The target was a bacterial DM2 domain-containing protein.

Target sequence: MTTTPKKKNSAFMRPVQVSETLAEIVGAGPMPRTEVTKKLWDYIKKHKLQDPKNKRNINPDAKLAKALGSPQPIDMFKMTSKISQHLKEPTAAPAR

Starting nanobody, numbered sequentially along its chain: EVQLVESGGGLVQAGGSLRLSCVASGIDYDLMFMAWYRQPPGNERDWVATIFDDETEYADSVKGRFTVSRDNAKNTLYLQMNSLEPEDTATYYCWDRILRIWGQGTLVTVSS

Co-folded model of the target and the binder:
């Protein structure tokens, strides 16, 4: 009996649980990672959290600061790494 | 099934240009958070560029020469490579950071 593992990307398409702090931003899970990212970005744009002089920098509001663990401005690419803690992702994936 | 397929690689003279494409299939979203990596022969995979929404970031070694862009109507990510140098020789991969998937790669060879 031959069992060949089928490698599919479906694991990352599965809905994930969302922490309570992140849920105040993106809504309660479960939801797919793509939806989490879209809702996070919609929130940032709706609340004008991008620095108008440097759109790569995010100035967190109170809710986002709680999810990030810091009120300090953060580069948008680094912000996604911190948010992944709330989605329980494998640590081996490239951060950048 | 979700797949990323790179194309546009080939042999080019130093100083030349190439445009790479990465076509996504099996997904219905905007390729919001994508990156290009490259693996020189016998070396580790190195980061090249990232695009998130409309913002981009580049490795110092390619800044000013490479431009990443996206056409969501075609589900395609592009890497425009200008002023190519022999050190740019590598297999180039696209990476979807949300879905955590790699493409199969396209080989770029820059001869002097």
């Amino acid at each position: 009996m031959t069992t060949t593992p089928k490698k599919k990307n479906s694991a990352f398409m599965r809905p994930v649980q969302v922490s309570e702090t992140l849920a105040e931003i993106v809504g309660a899970g479960p939801m797919p990672r793509t939806e989490v990212t879209k809702k996070l970005w919609d929130y940032i744009k709706k609340h004008k959290l991008q620095d108008p002089k440097n759109k790569r920098n995010i100035n967190p509001d109170a809710k986002l600061a709680k999810a990030l663990g810091s009120p300090q401005p953060i580069d948008m690419f680094k912000m996604t790494s911190k948010i992944s803690q709330h989605l329980k992702e494998p640590t081996a994936a490239p951060a950048r | 099934e979700v797949q990323l397929v790179e194309s546009g690689g080939g042999l080019v003279q130093a100083g030349g240009s190439l445009r790479l494409s990465c076509v996504a299939s099996g997904i219905d979203y905007d390729l919001m958070f994508m990156a290009w990596y490259r693996q020189p022969p016998g070396n580790e995979r190195d980061w090249v560029a990232t695009i998130f929404d409309d913002e981009t970031e580049y490795a110092d070694s390619v800044k000013g020469r490479f431009t990443v862009s996206r056409d969501n109507a075609k589900n395609t990510l592009y890497l425009q490579m200008n002023s190519l140098e022999p050190e740019d020789t590598a297999t180039y991969y696209c990476w979807d950071r949300i879905l955590r998937i790699w493409g199969q790669g396209t080989l770029v060879t820059v001869s002097s």

All structures and binding effects described here were computed; none was measured.

Round 1 made L99N in the binder's CDR3, where Leu99 lay against target Met13 and Thr34. Status of L99N: predicted affinity diminished versus the starting reference. No reliable pose emerged; a polar amide probably suited this largely nonpolar patch poorly.

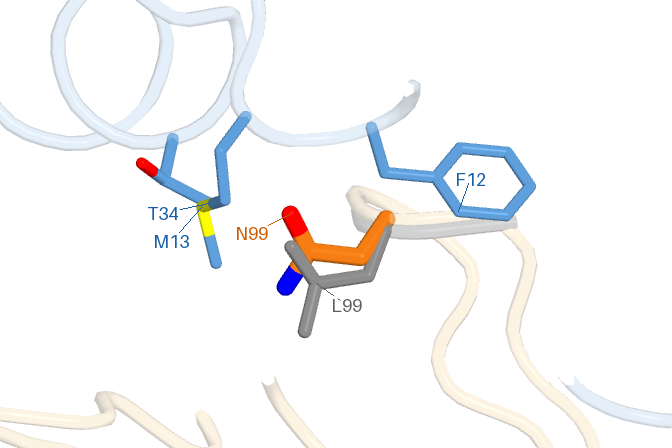
L99N near target Phe12, Met13 and Thr34, with the old side chain gray, the new one orange and target residues blue. Dashes in these pictures mark polar contacts in a single prediction; the text goes by what most predictions agree on, which may be fewer bonds.

Round 2 combined M32L+F33Y+F52L+R97K. In CDR1, Met32 touched target Trp41, and Phe33 touched Phe77 and Thr80. CDR2's Phe52 met all three plus Met76, while CDR3's Arg97 hydrogen-bonded to the target's Ala95 backbone. In summary, predicted binding moved downward. The pose was uncertain, and no single substitution could be blamed.

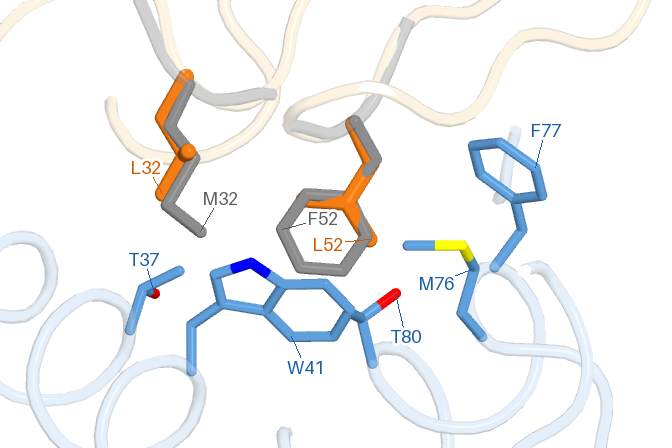
F52L and M32L, overlaid on the earlier pose, near target Trp41, Met76 and Phe77.

Round 3 tried M32L+L99M+R100V+I101L. Besides the Met32 and Leu99 contacts, this involved CDR3's Arg100, which touched target Phe12 and Ala93 and paired with Glu89, and Ile101, which touched Asn9. The set was predicted to render the binder less potent than the reference. It could not be placed confidently; losing arginine's charge and reach was one possible cause.

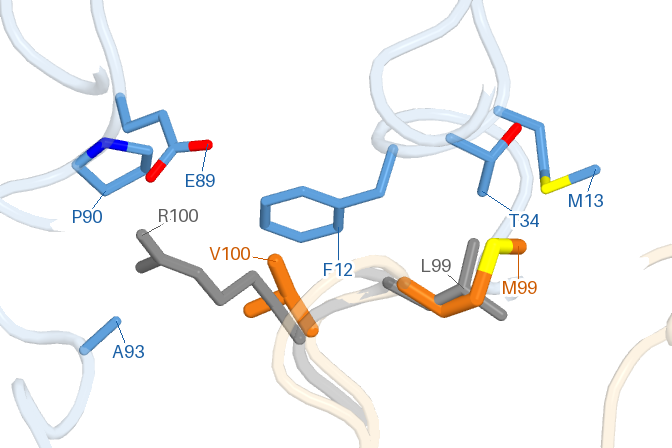
R100V and L99M, overlaid on the earlier pose, near target Phe12, Met13 and Glu89.

Round 4 isolated M32L, replacing the methionine against target Trp41. Status: predicted affinity improved over the reference. Leu32 kept Trp41 and added Thr37, perhaps because a branched, less flexible side chain fitted this helix face more snugly. The variant became the reference.

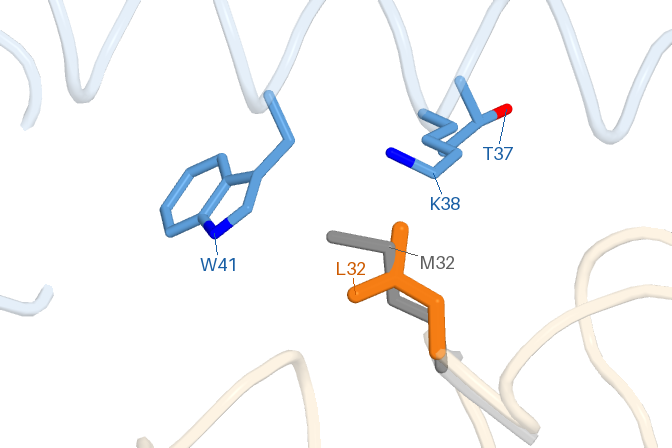
M32L near target Thr37, Lys38 and Trp41.

Round 5 made T56N in CDR2, where Thr56 only grazed target Arg56. The direction of predicted binding was sharply downward, with no dependable pose. So faint a contact did not explain this; threonine may have supported the loop's shape.

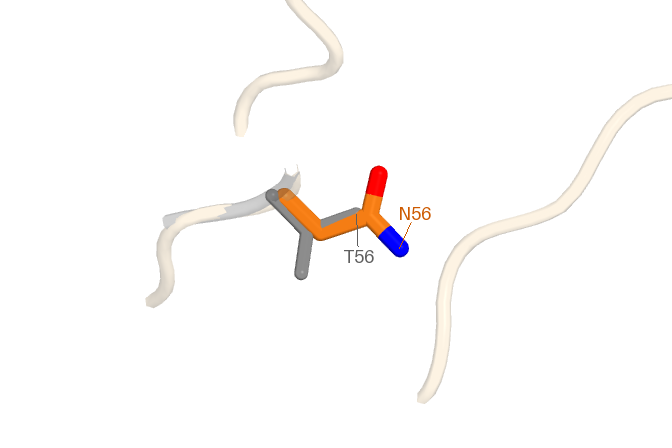
T56N overlaid on the earlier pose, with no target residue close enough to draw.

Round 6 combined F33I+E55V+E57I+R97H. Phe33 rested on target Phe77 and Thr80, and CDR2's Glu55 on Lys55, Arg56 and Met76. Glu57 touched Phe77 and formed a salt bridge with Arg56, while Arg97 by then had no steady partner. The combination was predicted to make the binder more potent, and it became the reference.

Ile33 just brushed target Thr37 and Thr80, Val55 kept Lys55 and Met76, Ile57 kept Phe77, and His97 had no stable contact. The Arg56 salt bridge was gone, but the binder's Asp54 gained one with target Lys55. Nonpolar side chains plausibly suited Met76 and Phe77 better than glutamates did, though no substitution was tested alone.

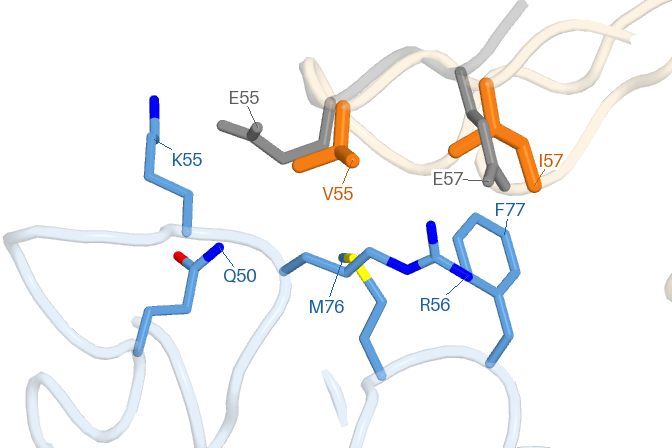
E55V and E57I near target Lys55, Arg56, Met76 and Phe77.

Round 7 tried V55F+I57D+H97A+L99F. Val55 touched target Lys55 and Met76, Ile57 touched Phe77, Leu99 touched Met13 and Thr34, and His97 lacked a regular partner. Status: predicted affinity greatly diminished. No credible pose resulted. Crowding by the new rings, or a charge beside Phe77, could have contributed.

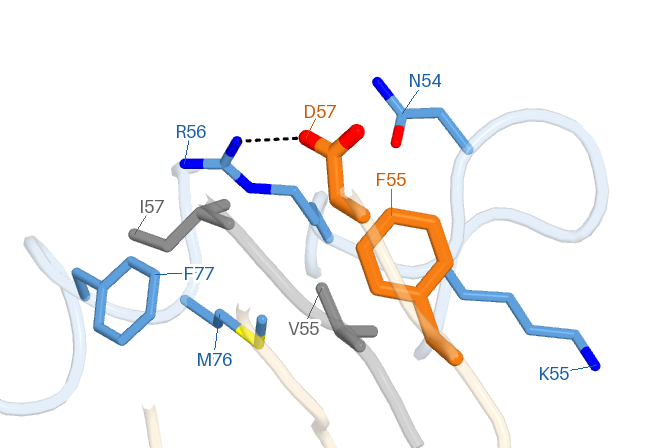
V55F and I57D near target Lys55, Arg56, Met76 and Phe77.

Round 8 repeated L99N on the current reference, whose Leu99 still lay against target Met13 and Thr34. Predicted binding went steeply downward, again without a reliable pose. Agreement across two backgrounds suggested that this patch needed leucine's nonpolar surface.

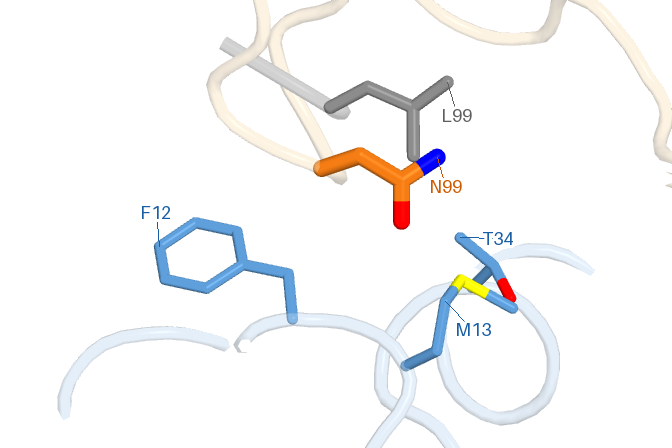
L99N near target Phe12, Met13 and Thr34.

Round 9 made D54Q, replacing the CDR2 aspartate paired with target Lys55. The substitution was predicted to leave the binder far less potent. Its placement was uncertain, but neutral glutamine could not form a salt bridge, so the charge probably mattered.

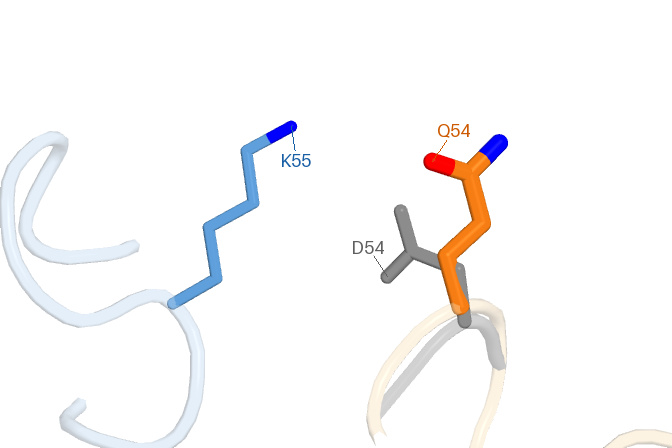
D54Q near target Lys55.

Round 10 made R100N, where Arg100 now leaned only on target Phe12. Status: computed affinity fell far below the reference. No trustworthy pose was found. Asparagine was probably too short to cover the ring as arginine's long chain and flat cationic tip could.

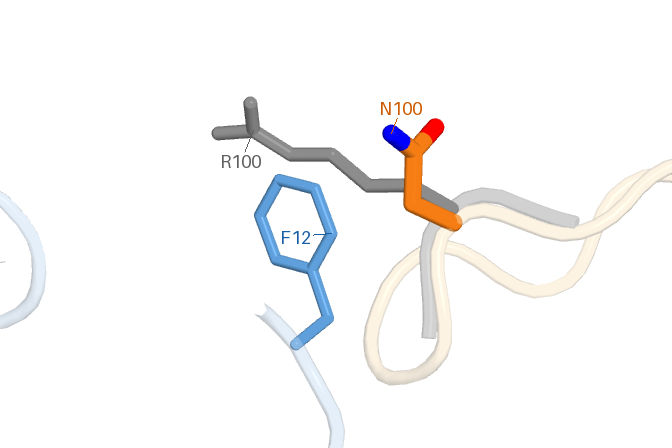
R100N, overlaid on the earlier pose, near target Phe12.

Round 11 made I57Q, where Ile57 sat against target Phe77. In summary, predicted binding declined. Gln57 kept Phe77 and also reached Arg56, so an extra contact did not guarantee a gain. The ring seemed to prefer a nonpolar neighbor.

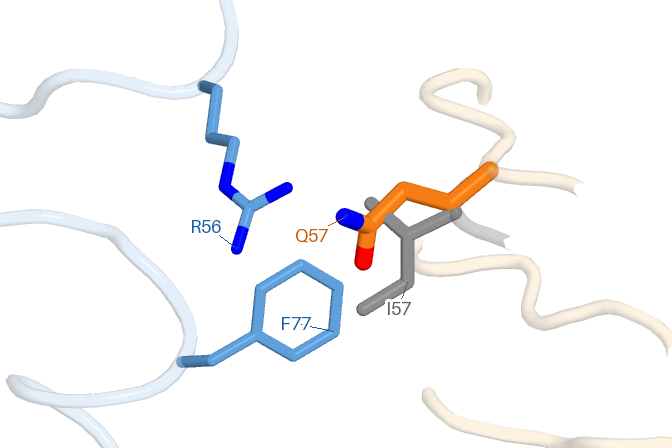
I57Q near target Arg56 and Phe77.

Round 12 paired L32W+L99I. Leu32 touched target Trp41, and Leu99 touched Met13 and Thr34. The pair was expected to render the binder much less potent, and its pose was unresolved. Tryptophan may have been too bulky, or isoleucine branched in the wrong place.

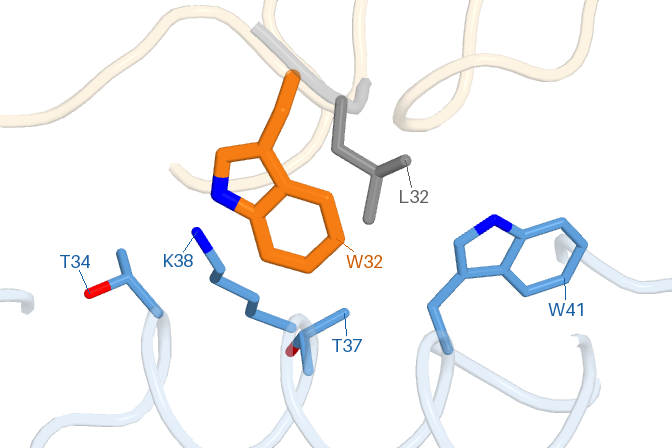
L32W near target Thr34, Thr37, Lys38 and Trp41.

Round 13 combined L32W+D53Y+I57W+I98Y. Leu32 touched target Trp41, as did CDR2's Asp53, which also hydrogen-bonded to it and paired with Lys45. Ile57 met Phe77, and CDR3's Ile98 met Thr34 and Thr37. Status: predicted affinity greatly diminished, with no convincing pose. Four large aromatics may have overfilled the interface while removing a salt bridge.

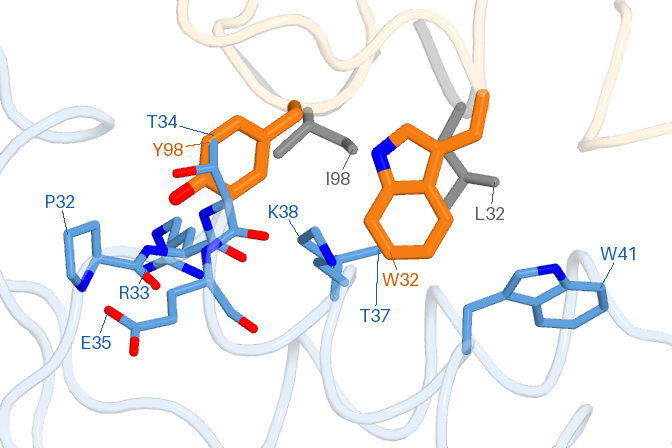
I98Y and L32W, overlaid on the earlier pose, near target Arg33, Thr34, Thr37 and Trp41.

Round 14 paired L32F+L99G, replacing the leucines against target Trp41 and against Met13 and Thr34, respectively. Modelled binding headed sharply downward, and the pose was unreliable. Glycine offered no side chain for packing and phenylalanine added bulk, but their effects could not be separated.

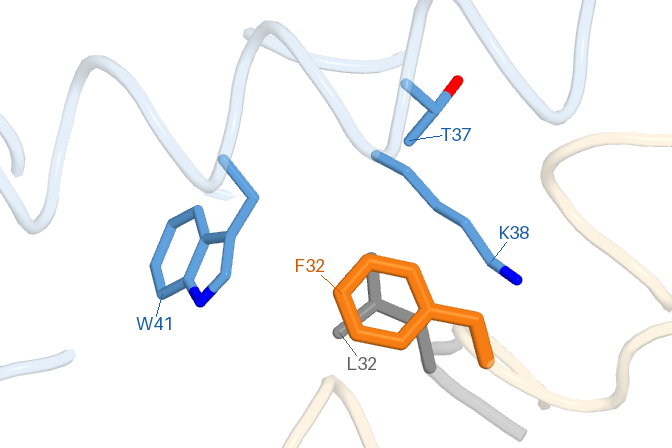
L32F near target Thr37, Lys38 and Trp41.

Round 15 made L99H, at the leucine touching target Met13 and Thr34. It was predicted to make the binder less potent than the reference. His99 kept Thr34 but lost Met13, consistent with the methionine favoring an aliphatic partner over a polar ring.

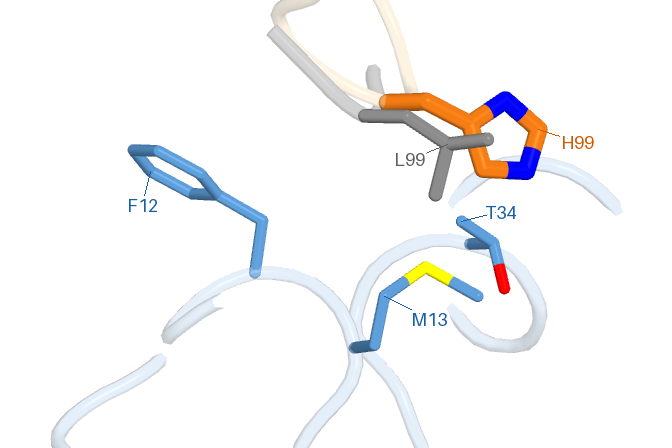
L99H near target Phe12, Met13 and Thr34.

Round 16 made T50W in CDR2, where Thr50 touched target Phe77. Status: predicted affinity diminished. Trp50 still met Phe77, but the binder's Leu99 lost both Met13 and Thr34. The large ring may have nudged the binder away from that distant patch.

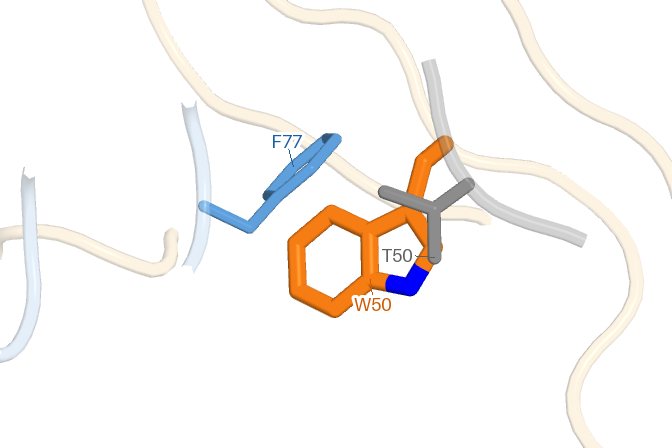
T50W near target Phe77.

Round 17 paired Y29I+F52L. CDR1's Tyr29, which had initially touched target Thr34, no longer had a steady contact; Phe52 lay against Trp41, Met76 and Phe77. Predicted binding moved upward, and the pair was carried forward.

Leu52 kept those three partners and Ile29 had none, but the pose shifted. The binder's Asp28 gained a salt bridge with target Lys38, Asp30 gained a backbone hydrogen bond to the same lysine, and Leu31 took over Trp41 from Leu32 and Asp53. Smaller side chains may have let CDR1 settle differently, though neither substitution could be credited alone. F52L had also appeared in round 2, so a losing set did not rule out each of its members.

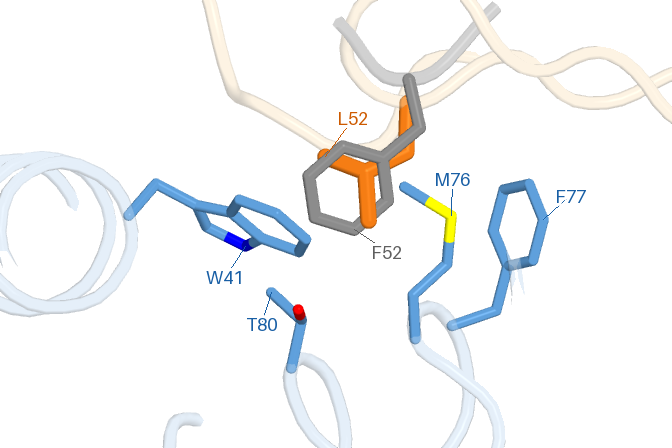
F52L near target Trp41, Met76, Phe77 and Thr80.

The best design overall carried Y29I+M32L+F33I+F52L+E55V+E57I+R97H. It had a confidently modelled interface and was predicted to bind far better than the starting nanobody.

Final sequence: EVQLVESGGGLVQAGGSLRLSCVASGIDIDLLIMAWYRQPPGNERDWVATILDDVTIYADSVKGRFTVSRDNAKNTLYLQMNSLEPEDTATYYCWDHILRIWGQGTLVTVSS

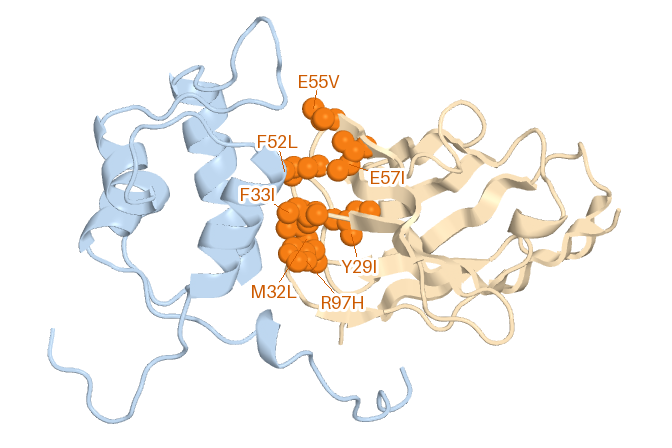
The final complex, with the target pale blue, the binder pale orange and side chains that differ from the start as orange spheres.

For this target, the predictions favored compact, mostly aliphatic side chains over two patches. Binder Thr50, Leu52, Val55 and Ile57 surrounded target Phe77, with Leu52 and Val55 also reaching Met76, and Leu31 and Leu52 covering Trp41. On the other patch, binder Leu32 and Ile98 lay along target Thr34 and Thr37, Leu99 met Phe12, Met13 and Thr34, and the long Arg100 rested on Phe12. Around these, binder Asp28, Asp53 and Asp54 paired with target Lys38, Lys45 and Lys55, respectively, while Ile33 and His97 met Ser81.

The predictions argued against polar replacements at binder positions 57 and 99, shortening Arg100, neutralizing Asp54, replacing Thr56 with asparagine and putting tryptophan at 50. Large aromatics at 32, 53, 55, 57, 98 and 99 also looked unfavorable, although they were tried only in combinations.